Side-chain replacements in a minibinder against a FeoA-like domain

Target, the ferrous iron transporter FeoA-like domain-containing protein from Phycisphaerae: MFSDDVYCVKDSIMQTNKETQSMPLIQVPAGKTVEVVFIDAGHGLKNRLASMGVLSHSTFKVLRNEGAGRLIVGIKNSKVVIGRGASGKIFVRECE

Starting 92-residue minibinder: PYPGAENMKKKNRERLVRLIDGALKGELSERQQGRAARKLFKAMDTKDRVIMFNVLLPLLARARRRRKAGKASAEDLRMLRFYRIVYIAPNQ

The site combined target strand residues (Val37, Phe38, His57, Phe91, Arg93), helical Thr20 and loop residues including Gln21, Ser22 and Asp40. The starting binder met it mainly through helix 3, where Arg49 paired with target Asp40, Phe53 and Leu57 lay against target Val37, and Asn54 hydrogen-bonded to target Ser22. All structures and binding effects described here were computed rather than measured.

Each mutant was made from, and compared with, the best design so far, called the incumbent. Replaced residues belong to the binder, and their contact partners to the target.

1. Ala61 to Lys, in helix 3, was combined with Gln92 to Leu at the C-terminus. The original residues only grazed target Asp11 and His43, respectively. Predicted binding was weaker, and the starting design remained the incumbent. The mutant could not be placed reliably on the target. Lysine may have been repelled by target Arg93, although the leucine could also have contributed.

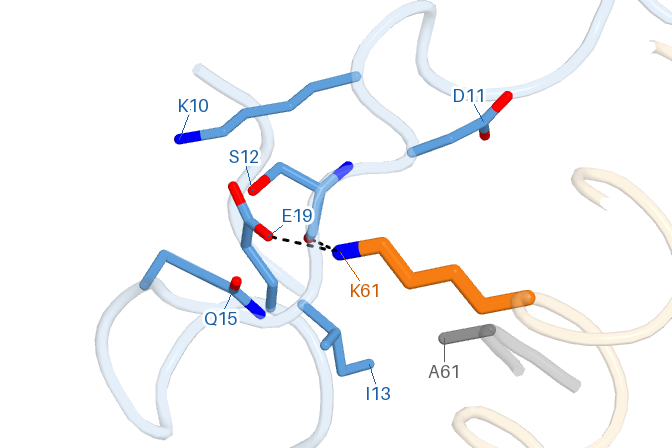
Ala61 to Lys beside target Asp11, Gln15 and Glu19, with the old side chain gray, the new one orange and target residues blue. Only one of the repeated predictions is pictured each time, with dashes for its possible hydrogen bonds; the description keeps to bonds found in a majority of the models.

2. Arg49 to Met and Leu57 to Ala both fell in helix 3. Arg49 had rested on target Phe38 and formed a salt bridge with Asp40, while Leu57 had packed against Thr20, Gln21, Val37 and Arg93. The calculation strongly disfavored the mutant, which was discarded. No dependable binding mode emerged. Removing a charge pair and a nonpolar anchor together probably left too little to hold the helix.

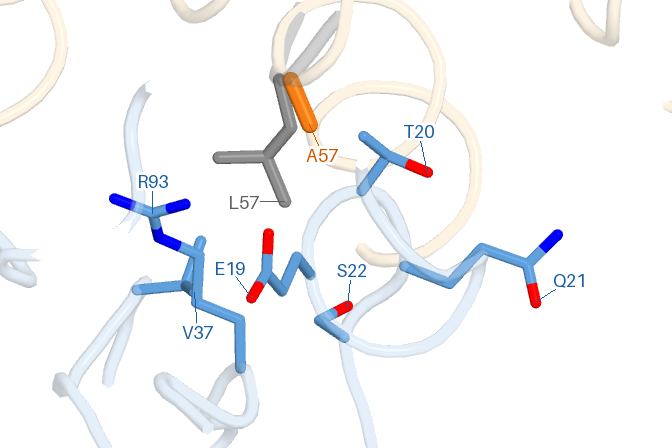
Leu57 to Ala, overlaid on the earlier pose, with target Thr20, Gln21, Val37 and Arg93.

3. Arg64 to Gln and Arg67 to Gly were made farther along helix 3. Arg64 had touched target Tyr7 near the like-charged Arg93, and Arg67 had paired with Asp4. Predicted binding was essentially unchanged, so the incumbent stayed. Gln64 still touched Tyr7, Gly67 had no lasting contact, and binder Tyr87 lost its hydrogen bond to Ser56. Relief of repulsion may have offset these losses, or the contacts may have mattered little.

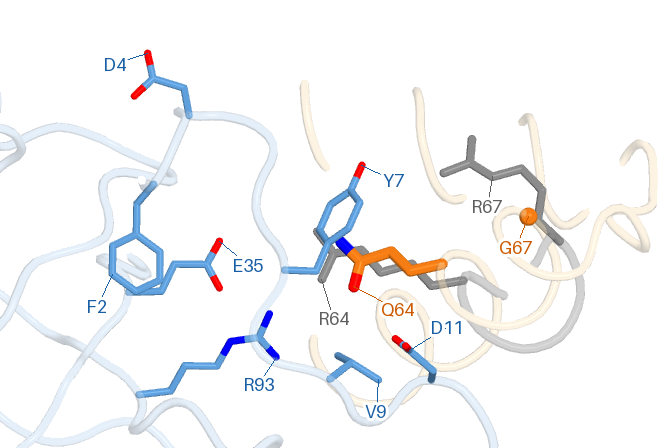
Arg64 to Gln and Arg67 to Gly near target Asp4, Tyr7 and Arg93.

4. Tyr87 to Glu altered a helix 4 residue that had packed against target Val37 and Ser56 and hydrogen-bonded to the Ser56 backbone. The replacement was computed to be favorable, and this mutant became the incumbent. Glu87 packed against and hydrogen-bonded to His57, with a backbone hydrogen bond to Ser56, while binder Arg65 lost contact with Ser12. A carboxylate is a good acceptor for a histidine ring NH, which may explain the gain.

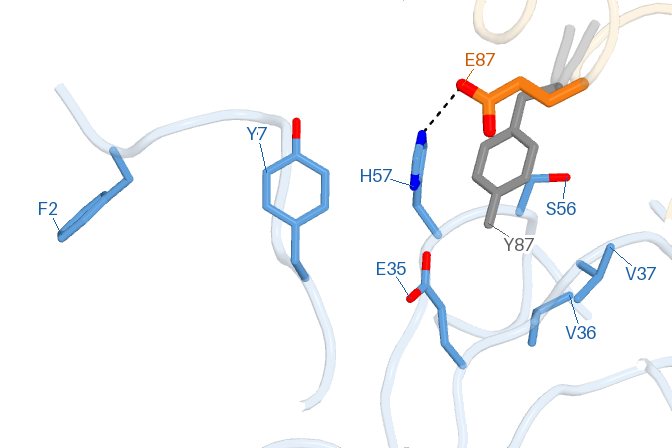
Tyr87 to Glu near target Val37, Ser56 and His57.

5. Leu57 to Ile was paired with Arg84 to Tyr in helix 4. In this incumbent, Leu57 lay against target Thr20 and Arg93, and Arg84 had no persistent partner. The mutant scored far below the incumbent in the calculation and was dropped. Ile57 kept the leucine's partners and Tyr84 found none, but binder Pro58 left Thr20 and Glu87 lost its bond to Ser56. Isoleucine branches closer to the backbone and may have seated the helix differently, though a role for Tyr84 was not excluded.

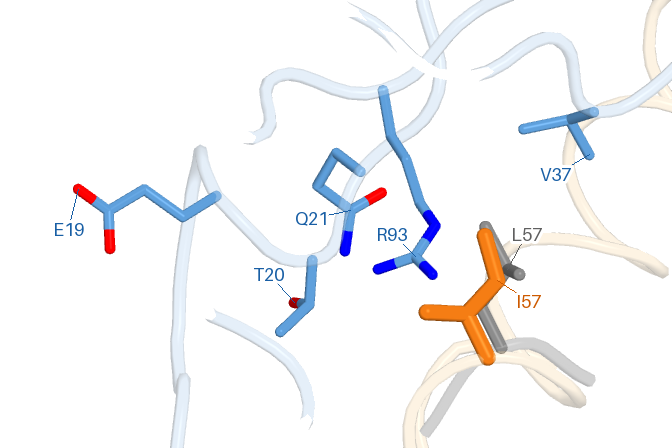
Leu57 to Ile among target Thr20, Val37 and Arg93.

6. Val50 to Gln and Ala61 to Asp were introduced in helix 3. Val50 had packed against target Phe38 and Phe91, whereas Ala61 had only brushed Gln15. Predicted binding was much stronger, and both replacements were carried forward. Gln50 preserved the aromatic contacts and hydrogen-bonded to the Ser22 backbone, and Asp61 formed a salt bridge with Arg93. Binder Asn91 gained a hydrogen bond to Lys46, while Phe41 left Phe38 and Glu87 lost its Ser56 bond. Adding polar partners while retaining the helix 3 packing plausibly helped, but neither replacement was tested alone.

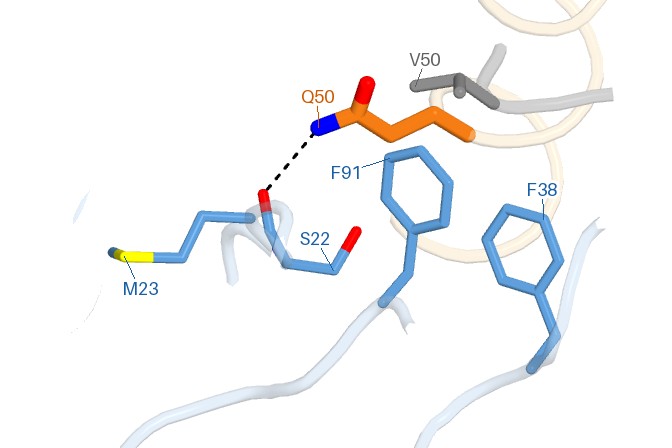
Val50 to Gln beside target Ser22, Phe38 and Phe91.

7. Pro3 to Asn changed the N-terminal loop, where the proline had no stable contact with the target. The calculation showed no appreciable difference, and the replacement was not kept. Asn3 was equally unengaged, consistent with a position outside the interface.

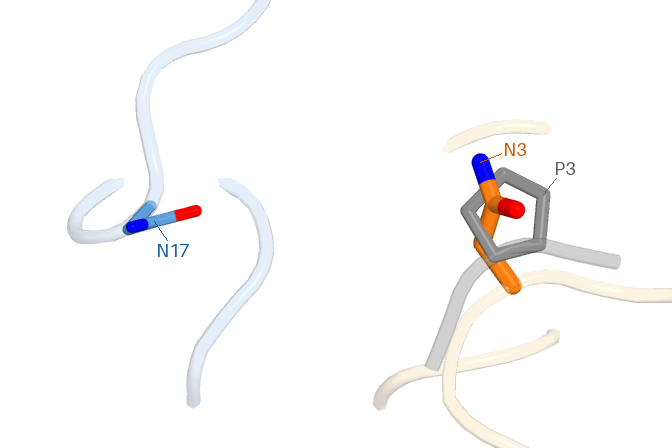
Pro3 to Asn, with target Asn17.

8. Gln32 to Glu placed a negative charge on helix 2, at a residue with no regular target partner. In predicted binding the mutant was level with the incumbent, which was retained. Glu32 also found no partner, and the loss of packing between binder Thr46 and target Asp40 had no evident cost.

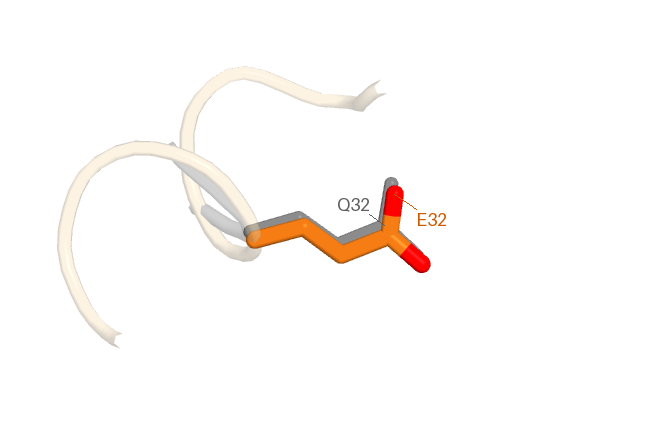
Gln32 to Glu, with no target residue close enough to be drawn.

9. Phe41 to Met, in helix 2, accompanied Leu57 to Asn. Phe41 had marginally contacted target Asp40, and Leu57 had packed against Val37 and Arg93. The pair was computed to be highly unfavorable and was rejected. Met41 made no lasting contact, and Asn57 exchanged the leucine's packing for a hydrogen bond to the Thr20 backbone. Binder Arg64 gained Glu35 and His57 as partners, but Thr46, Arg49 and Glu87 lost packing against Asp40, Phe38 and His57, respectively. The new polar contacts apparently could not make up for the lost packing.

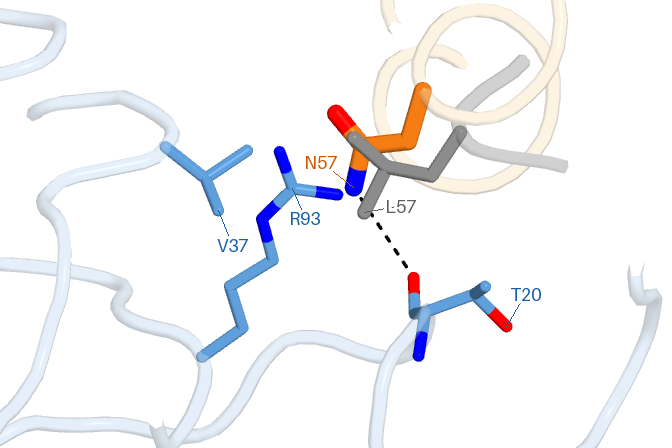
Leu57 to Asn near target Thr20, Val37 and Arg93.

10. Glu30 to Ala and Phe41 to Trp were both in helix 2. Glu30 had no steady partner, and Phe41 just reached target Asp40. The calculation favored this mutant, making it the new incumbent. Trp41 packed against Phe38, while Ala30 stayed out of contact. The larger indole ring probably spanned a gap that phenylalanine no longer bridged, although its effect was not separated from that of Ala30.

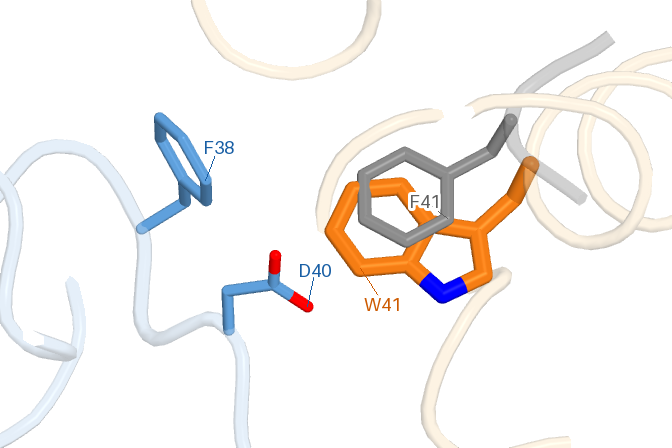
Phe41 to Trp beside target Phe38 and Asp40.

11. Pro1 to Gln, at the N-terminus, was combined with Lys39 to Arg in helix 2. Neither original residue held a target contact. Predicted binding stayed about the same, and neither replacement was adopted. The new side chains likewise did not engage the target.

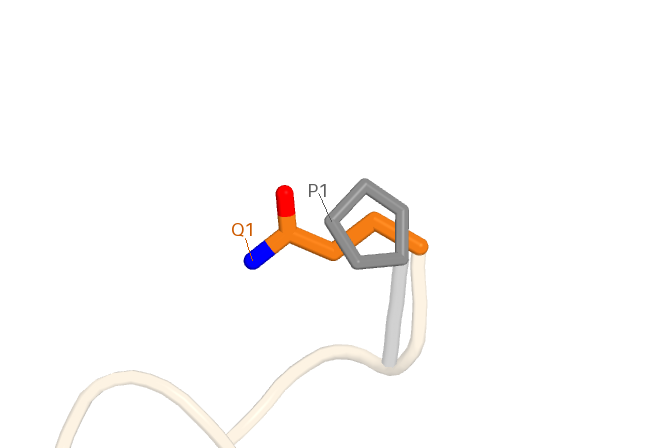
Pro1 to Gln, with no target residue within drawing range.

12. Gly4 to Ala, in the N-terminal loop, was tested with Gln32 to Glu, both at positions lacking a consistent target partner. The computed effect was negligible, leaving the incumbent in place. Neither replacement created a contact, which agreed with the earlier result at position 32.

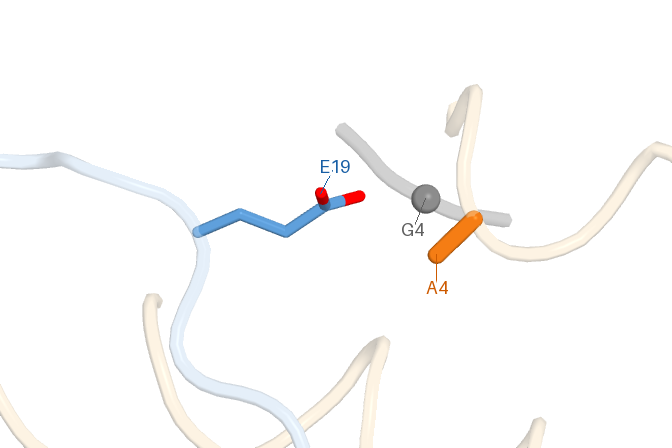
Gly4 to Ala, with target Glu19.

13. Leu57 to Glu and Arg64 to Phe altered helix 3. Leu57 had packed against target Thr20, Val37 and Arg93, and Arg64 had touched Tyr7 close to Arg93. Predicted binding was far weaker, and the mutant was set aside. Its position on the target was uncertain. Despite the nearby Arg93, pressing a carboxylate against Val37 would likely be costly, though Phe64 may have shared responsibility.

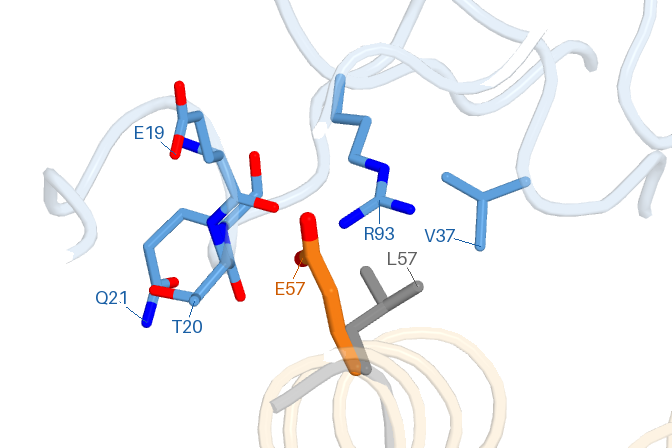
Leu57 to Glu, superimposed on the earlier pose, with target Thr20, Val37 and Arg93.

14. Asn54 to Gln lengthened a helix 3 side chain by one methylene. Asn54 had packed against target Gln21 and hydrogen-bonded to Gln21 and Ser22, including the Ser22 backbone. The calculation disfavored the replacement, so asparagine stayed. Gln54 packed against Thr20 and Gln21 without those hydrogen bonds, and binder Arg65 gained contact with Ile13. The longer side chain presumably carried its amide past the partners that asparagine reached.

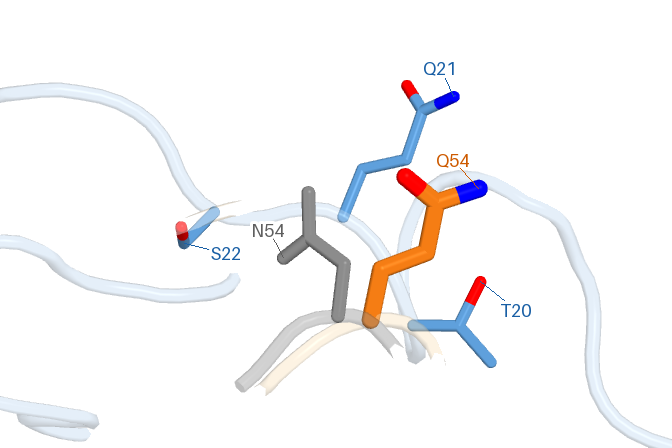
Asn54 to Gln beside target Thr20, Gln21 and Ser22.

15. Arg49 to Asn and Asp61 to Gly replaced charged residues in helix 3. Arg49 had engaged target Phe38 and Asp40, while Asp61 had hydrogen-bonded to Gln15 and paired with Arg93. Computed binding fell far below that of the incumbent, which was kept. No trustworthy pose was obtained. Neither new residue could form a salt bridge, and glycine may also have loosened the helix.

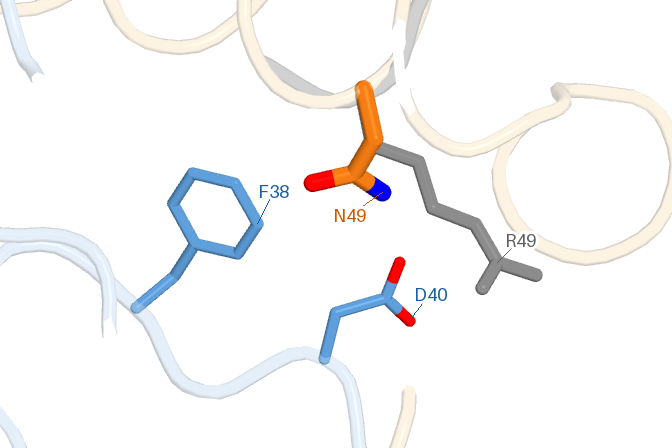
Arg49 to Asn, laid over the earlier pose, with target Phe38 and Asp40.

16. Leu57 to Met was made alone, at the helix 3 position packed against target Thr20, Val37 and Arg93. It was computed to be unfavorable, and leucine was retained. Met57 touched the same residues, so the contacts did not explain the decline. Together with the other mutants at this position, the result suggested a preference for leucine's particular shape as well as its nonpolar character.

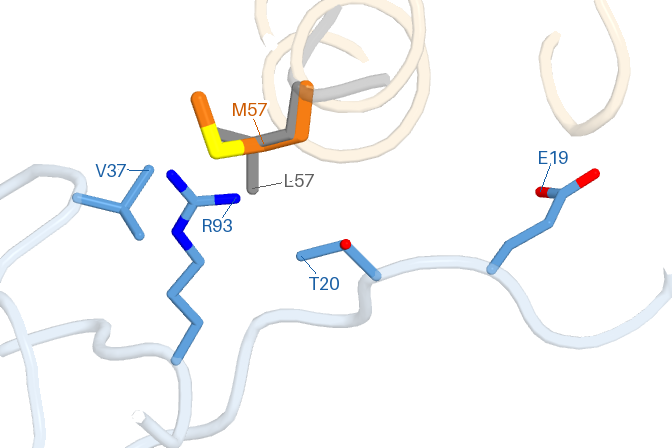
Leu57 to Met among target Thr20, Val37 and Arg93.

17. Leu59 to Met in helix 3 was paired with Arg81 to Ala in helix 4. Neither residue had been in sustained contact with the target. The calculation rated the mutant about equal to the incumbent, and it was not taken forward. Both new residues remained unengaged, indicating that even the main binding helix had a tolerant position.

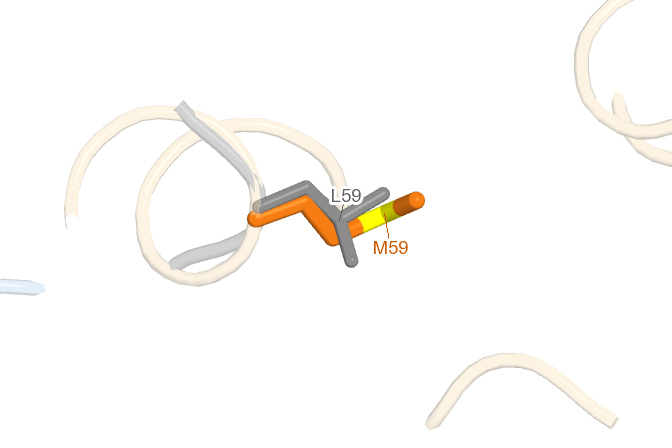
Leu59 to Met, with no target residue near enough to show.

18. Phe53 to Ile in helix 3 was combined with Asn91 to Trp in helix 4. Phe53 had covered target Val37 and Phe38, and Asn91 had hydrogen-bonded to Lys46. These replacements were heavily disfavored by the calculation and were not kept. The pose shifted, with Ile53 touching only Phe38 and Trp91 lying against Phe38, Asp40, Ala41, Gly42 and Lys46. Binder Trp41 and Arg64 gained hydrogen bonds to Asp40 and His57, respectively, but Thr46 lost its Asp40 bond and Phe91 contact, and Arg49 left Phe38. Less bulk centrally and more at the edge may have unseated helix 3.

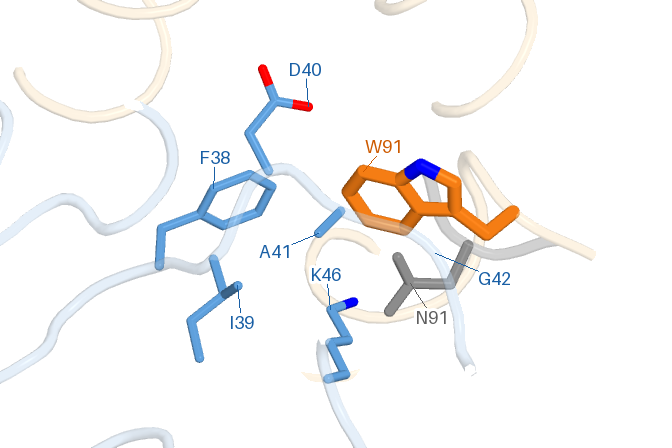
Asn91 to Trp near target Phe38, Asp40 and Lys46, with the old binder overlaid on the new pose.

19. Arg49 to Leu and Asp61 to Asn neutralized the helix 3 residues paired with target Asp40 and Arg93, which had also contacted Phe38 and Gln15, respectively. Predicted binding was much weaker, and the incumbent stood. Leu49 still packed against Phe38, and Asn61 touched Val9 and hydrogen-bonded to Gln15, Arg93 and the Glu19 backbone. Binder Arg65 reached Gln15, while Asn91 lost its Lys46 bond. Neutral contacts seemingly could not substitute for the salt bridges, although the cost of each replacement was unresolved.

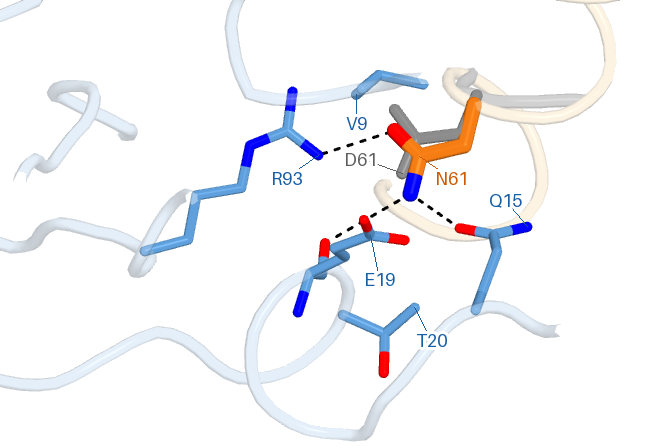
Asp61 to Asn near target Gln15, Glu19 and Arg93.

The best design overall was mutant 10, which carried Glu30 to Ala, Phe41 to Trp, Val50 to Gln, Ala61 to Asp and Tyr87 to Glu. Its interface was confidently modelled, and its predicted binding was far stronger than that of the starting design.

Final sequence: PYPGAENMKKKNRERLVRLIDGALKGELSARQQGRAARKLWKAMDTKDRQIMFNVLLPLLDRARRRRKAGKASAEDLRMLRFYRIVEIAPNQ

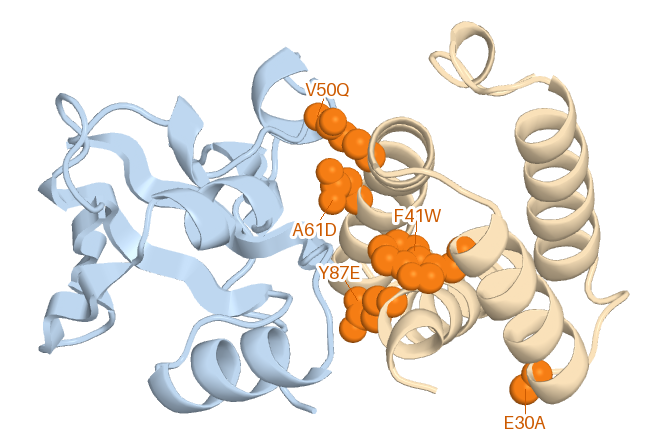
The final complex, with the target pale blue, the binder pale orange and side chains that differ from the start as orange spheres.

The predictions favored a nonpolar center flanked by matched charges. On the binder, this meant Leu57 against target Thr20, Val37 and Arg93, with aromatic Phe53 over Val37 and Phe38 and Trp41 against Phe38. Positive Arg49 faced target Asp40, and negative Asp61 faced Arg93. The favored polar groups were the short amide of Asn54 at target Gln21 and Ser22, the longer amide of Gln50 at the Ser22 backbone, and the carboxylate of Glu87 at His57. Only positions 54, 57 and 87 among these were tested singly, so the other preferences were less certain.

The calculations argued against replacing binder Leu57, even with another nonpolar residue, lengthening Asn54, removing the charges at 49 and 61, or combining a smaller residue at 53 with a bulky one at 91. Added contacts did not reliably improve predicted binding when central packing or salt bridges were lost, and changes confined to positions away from the interface made little computed difference.